Editing a nanobody against a ribosomal subunit interface protein

The target was the ribosomal subunit interface protein of a Candidatus Saccharibacteria bacterium, possibly a single domain of it: MIHTVSAEGFDLTPKLQKYTAGKVKDIQKYIPRNARESAVLAIHFKENKKRQEKTCTLALQLPHSTLAAKETTTHMYAAFDIAIVEMRRQLADYKGKHSKYGLRHRFTRRLKRT

The starting nanobody, numbered sequentially along its chain, was: QVQLQESGGGLVQAGGSLRLSCAASGSTDNVVFMGWYRQAPGKEREQVAGILFGDAKAYADSVKGRFTISRDNDTVYLQMNSLKPEDTAVYYCAANAFDPGGRLRADDYWGQGTQVTVSS

All structures and binding changes described here were computed, and none was confirmed by measurement.

In round 1, the CDR2 edit G50S was predicted to be very damaging. The binder's G50 had just grazed target Q61, and with serine no reliable complex could be modelled. This position may have had too little room for even a small side chain.

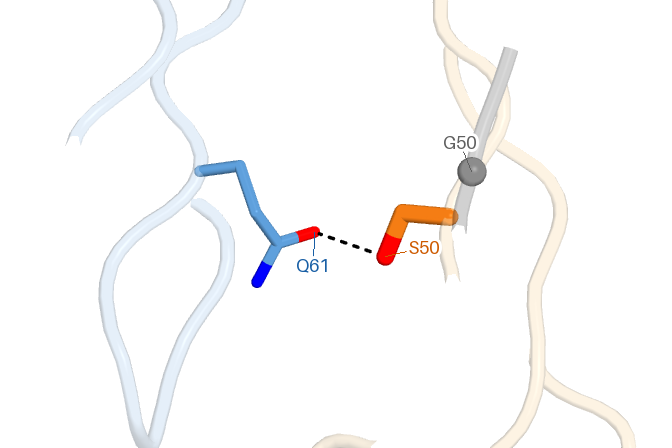
G50S near target Q61, with the old residue in gray, the new in orange and the target's in blue. Each close-up shows one of several predicted models, with close polar atoms joined by dashes; the text follows the consensus of the predictions, so the two can differ.

Round 2 combined F53G in CDR2 with F98Y and L104I in CDR3, and computed binding fell sharply. F53 had covered target strand residues A42 to H44 and T57 to A59, F98 had rested against target A68, A69 and K70, and L104 had shared a backbone hydrogen bond with K70. No dependable placement emerged, and the loss could not be assigned to one edit.

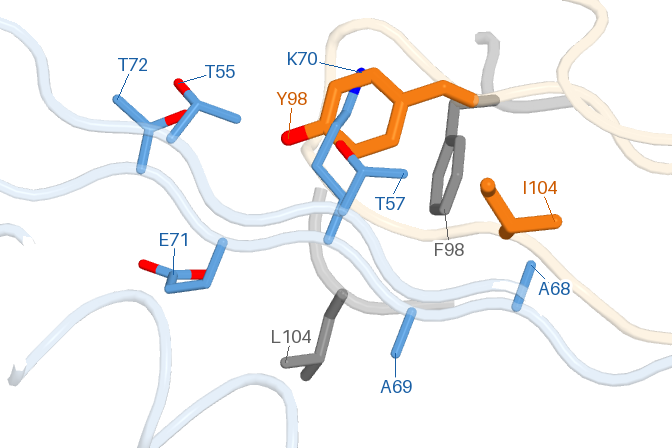
L104I and F98Y laid onto the earlier pose, near target T55, T57 and A68 to T72.

L52F and A58Y in CDR2, joined by F98R in round 3, also scored far below the starting design. The binder's L52 had lain against target A42 and A59, and its A58 against target V40 and Q61. Larger rings may have crowded these sites, or arginine may have been repelled by target K70, but the complex was too uncertain to tell.

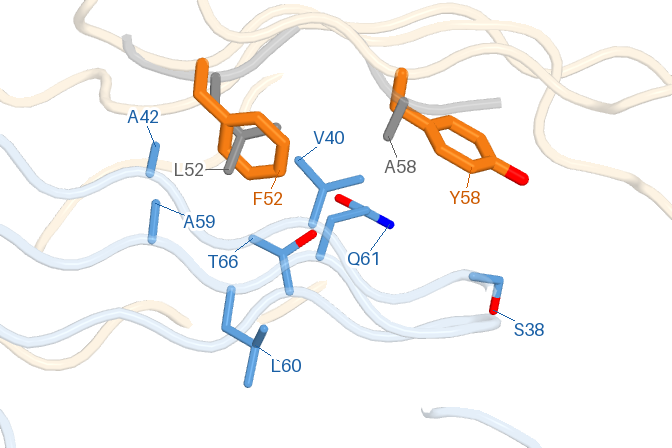
L52F and A58Y near target V40, A42, A59 and Q61.

Round 4 made F98Y alone, and it was predicted to bind much worse. Tyrosine kept the contacts with target A68, A69 and K70 and added hydrogen bonds to the backbone there. However, binder L104 lost its backbone bond to K70, and framework Y37 lost its bond to the backbone of target T66. Accommodating the hydroxyl apparently cost more than it returned.

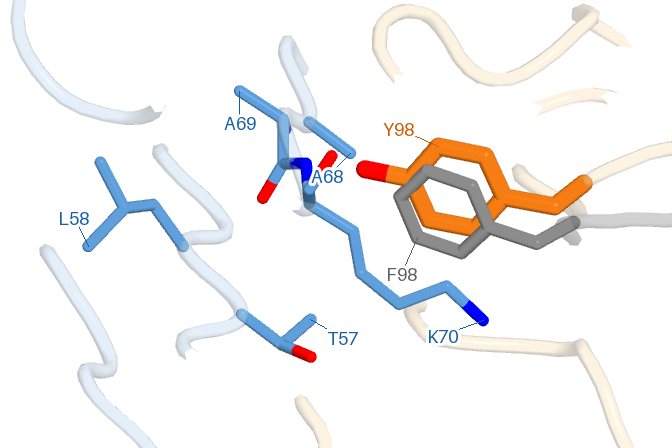
F98Y beside target T57, L58 and A68 to K70.

The CDR3 edit R103T, in round 5, was predicted to be tolerated. Arginine had leaned on target E71, whereas threonine only brushed target K70. Binder R105 also lost its salt bridges to target E86 and D93, while F98 gained contact with target T57. Those charge pairs therefore seemed dispensable.

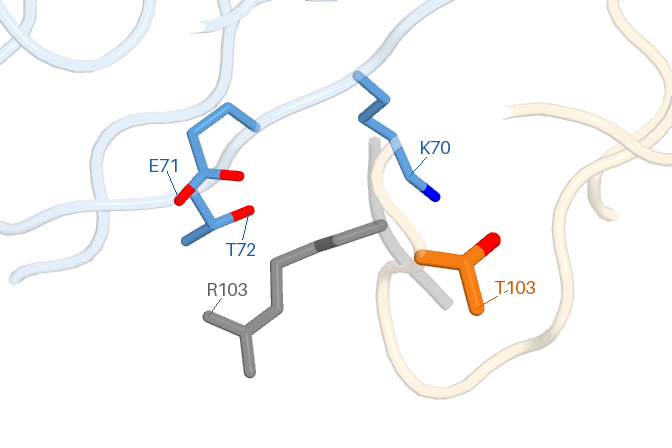
R103T near target K70, E71 and T72.

With G102Q in round 6, computed binding hardly moved. A hydrogen bond from the glycine backbone to target K70 gave way to a glancing contact, suggesting that this CDR3 position needed neither glycine nor that bond.

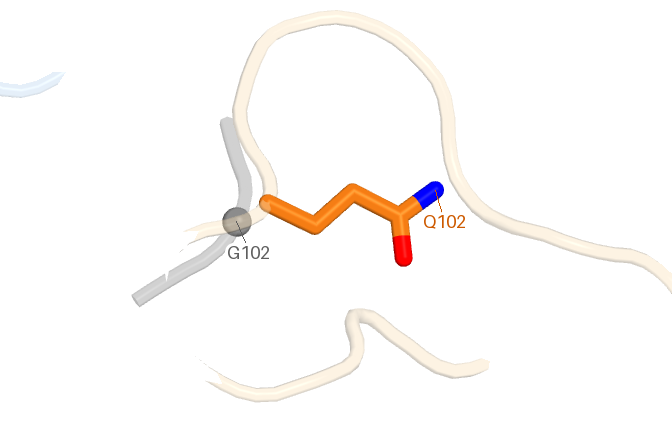
G102Q, with no target residue close enough to be drawn.

Round 7 introduced D108L in CDR3, and computed binding went down. Aspartate had only skirted target T66, and leucine made no lasting contact. The binder shifted, gaining contacts with target T57, L67 and A68 but drawing its Y37 away from target H64 and S65. Aspartate may have helped indirectly, by supporting the shape of CDR3.

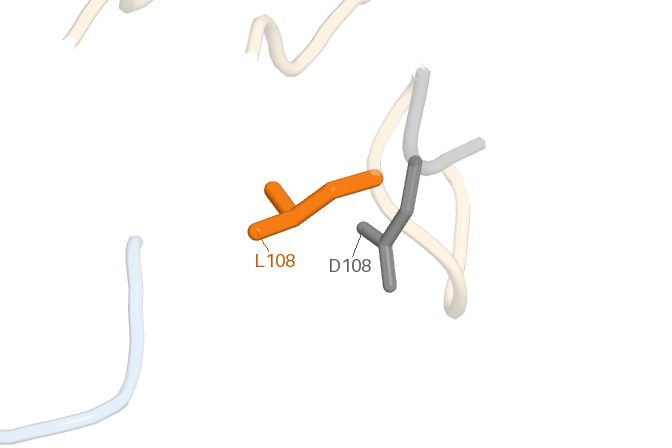
D108L, with the old binder laid onto the new pose and no target residue close enough to be drawn.

In round 8, F33M in CDR1 together with G102S and R103T was predicted to bind better. Phenylalanine had met target Q61 and T66, while methionine kept only T66. S102 had no steady partner, T103 settled against target K70, and binder Y37 lost backbone bonds to target S65 and T66. These contacts did not explain the gain. Flexible methionine may have fitted more easily than a rigid ring, but it was never tested alone. All three edits were carried forward in the best design so far.

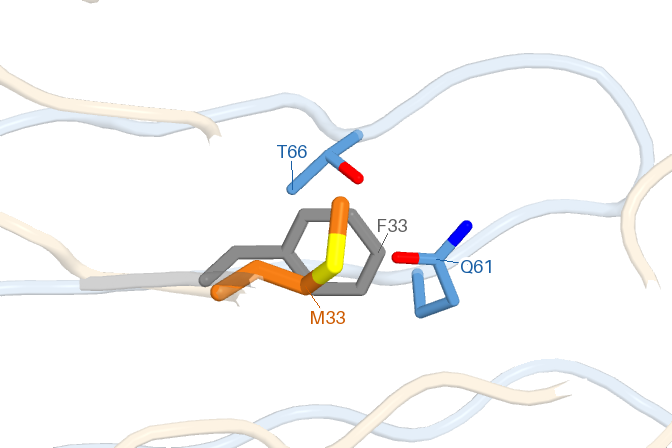
F33M beside target Q61 and T66.

Round 9 added A58Q and the CDR3 edits N96Y and A106M, scoring far below the best design so far. Binder Q58 kept target V40 but exchanged Q61 for a hydrogen bond to the backbone of S38. Binder Y96 reached target F107 as well as T66, and M106 pressed more closely on target A68. The pose shifted, and framework Q47 lost its backbone bond to target P63. Together, the larger side chains may have pushed the binder out of register.

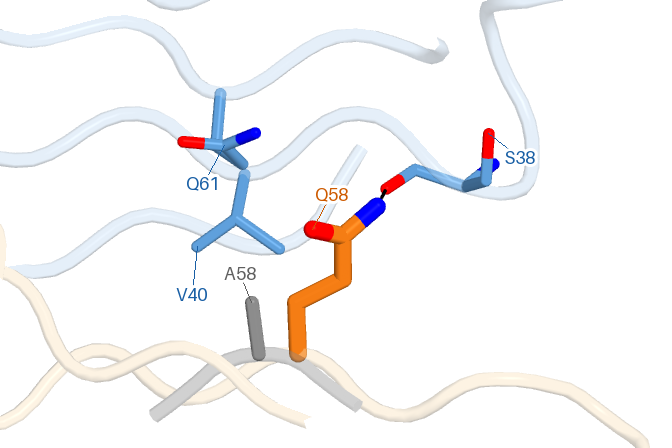
A58Q near target S38, V40 and Q61.

The edits of round 10, M33I, K57T in CDR2 and L104T, lowered computed binding steeply. Isoleucine touched target A59 in addition to T66, while binder position 57 stayed at the fringe of target V40. T104 turned faint contacts into packing with target E86 and a backbone hydrogen bond to Q90. Against these gains, binder Q47 again lost its bond to target P63, and L52 lost contact with target Q61.

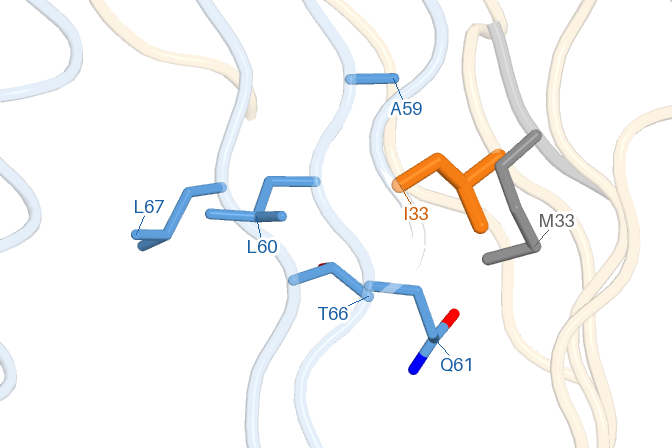
M33I among target A59, L60, Q61, T66 and L67.

F98Q, in round 11, was predicted to be severely damaging. Without the ring over target A68, A69 and K70, the binder could not be placed reliably. Along with F98Y, this suggested that the two alanines and the hydrocarbon part of the lysine favored a wholly nonpolar partner.

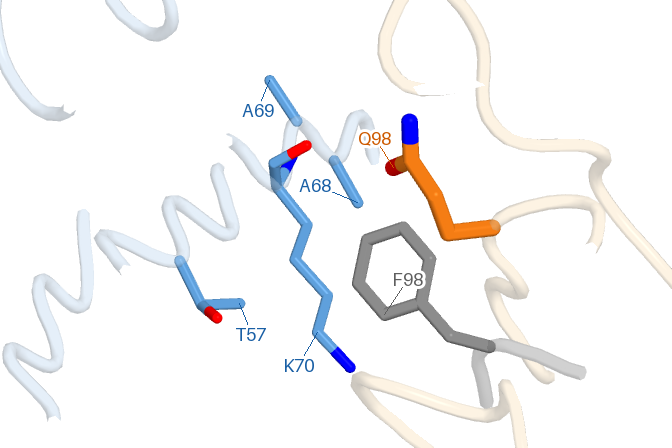
F98Q near target T57 and A68 to K70.

Round 12 brought together F53H, A58N and T103Q, and the variant was predicted to bind worse. Of the broad target patch beneath F53, histidine retained only H44, while its backbone bonded to target T4. Binder N58 kept target Q61 but lost V40, and Q103 left target K70. The bond from binder Q47 to target P63 also disappeared. Polar replacements may have suited the largely nonpolar strand surface poorly, although no edit was isolated.

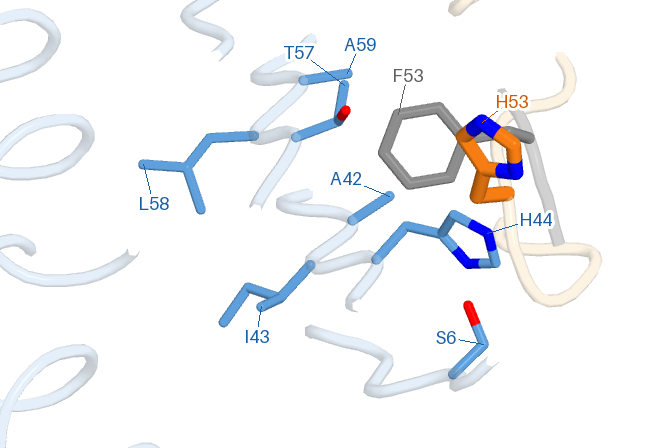
F53H near target S6, A42 to H44 and T57 to A59.

In round 13, K57F, T103K and L104Q scored below the best design so far. All three new side chains made only light contacts, F57 with target V40, and K103 and Q104 around target K70 and E71. Binder L52 lost target V40, and binder R105 came close to target R89, where repulsion between positive charges may have contributed.

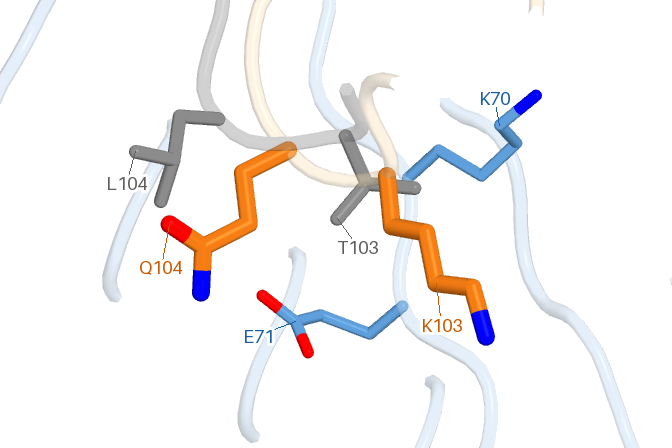
L104Q and T103K near target K70 and E71.

Round 14 tested L104T alone and left computed binding essentially unchanged. Like leucine, threonine only skimmed target E86 and Q90, now also brushing A68, K70 and E71. The loss in round 10 thus probably involved M33I or K57T, alone or in combination with other edits.

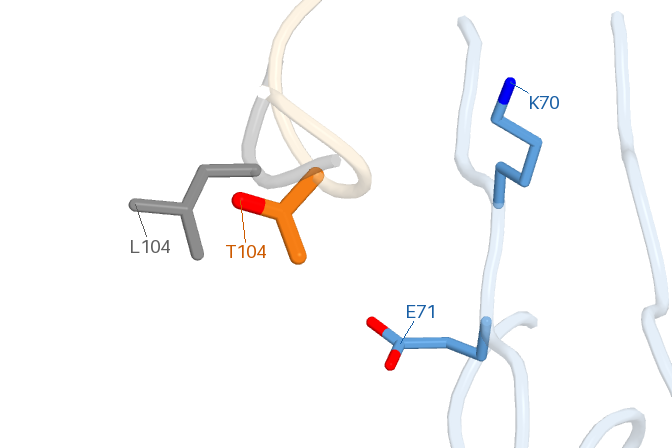
L104T near target K70 and E71.

F53I, in round 15, was predicted to be advantageous. Isoleucine touched only target H44 and T57, a smaller patch than phenylalanine had covered, and framework R45 regained a backbone hydrogen bond to target H64. A compact nonpolar side chain may have let the binder seat more comfortably on the strands. This edit joined the best design so far.

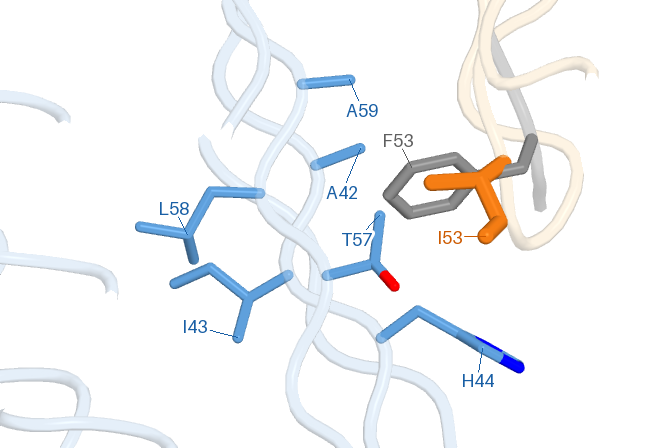
F53I over target A42 to H44 and T57 to A59.

Round 16 made A56P and A58I in CDR2 and D107S in CDR3, and scored level with the best design so far. Proline added target A42 to the existing T4 contact, isoleucine kept target V40 and Q61, and binder position 107 still had no steady partner. Elsewhere, binder M33 lost target T66, and Y37 lost target Q61 and H64. Gains and losses may have cancelled, and the edits were not kept.

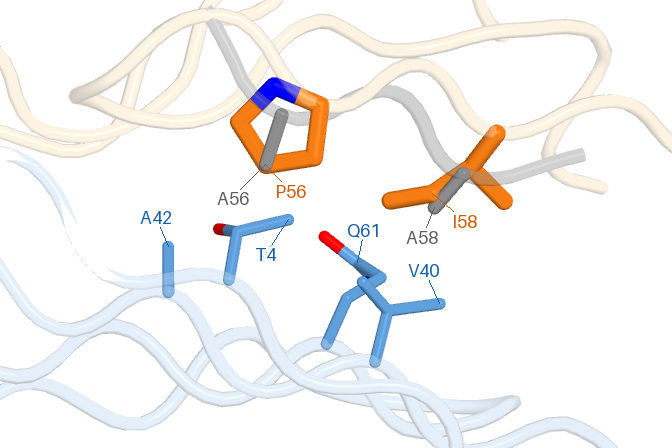
A58I and A56P near target T4, V40, A42 and Q61.

The best design overall came from round 15. It carried F33M, F53I, G102S and R103T, had a confidently modelled interface, and was predicted to bind far better than the start: QVQLQESGGGLVQAGGSLRLSCAASGSTDNVVMMGWYRQAPGKEREQVAGILIGDAKAYADSVKGRFTISRDNDTVYLQMNSLKPEDTAVYYCAANAFDPGSTLRADDYWGQGTQVTVSS

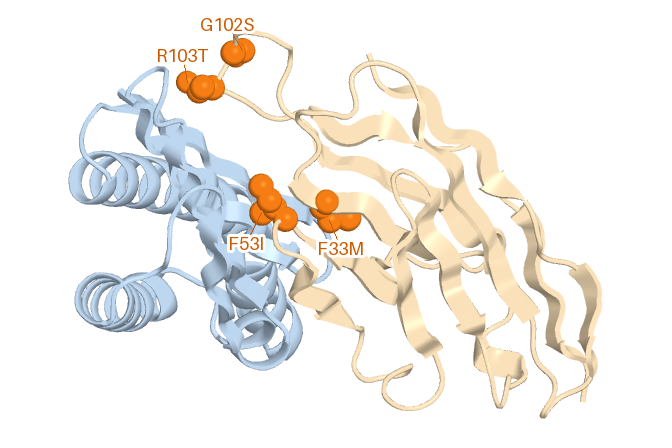
The final complex, with the target pale blue, the binder pale orange and the side chains that differ from the start as orange spheres.

The predictions favored a binder that covered the target's strands with modestly sized nonpolar side chains: L52 against target A42, A59 and Q61, I53 against target H44 and T57, and alanine, or possibly isoleucine, at binder position 58 against target V40 and Q61. They favored phenylalanine at binder position 98 over target A68 to K70, while M33 and N96 met target T66 in the best design. Framework Y37, R45 and Q47 held the target's Q61 and its P63–H64 loop, and several poorer variants lost the backbone bond to P63.

Binder positions 102 to 104 accepted some polar replacements, and the salt bridges from R105 appeared optional. The predictions argued against replacing binder G50 with serine or D108 with leucine, adding polarity at position 98, or enlarging several interface residues at once. Extra contacts counted for little when they came at the expense of the existing fit.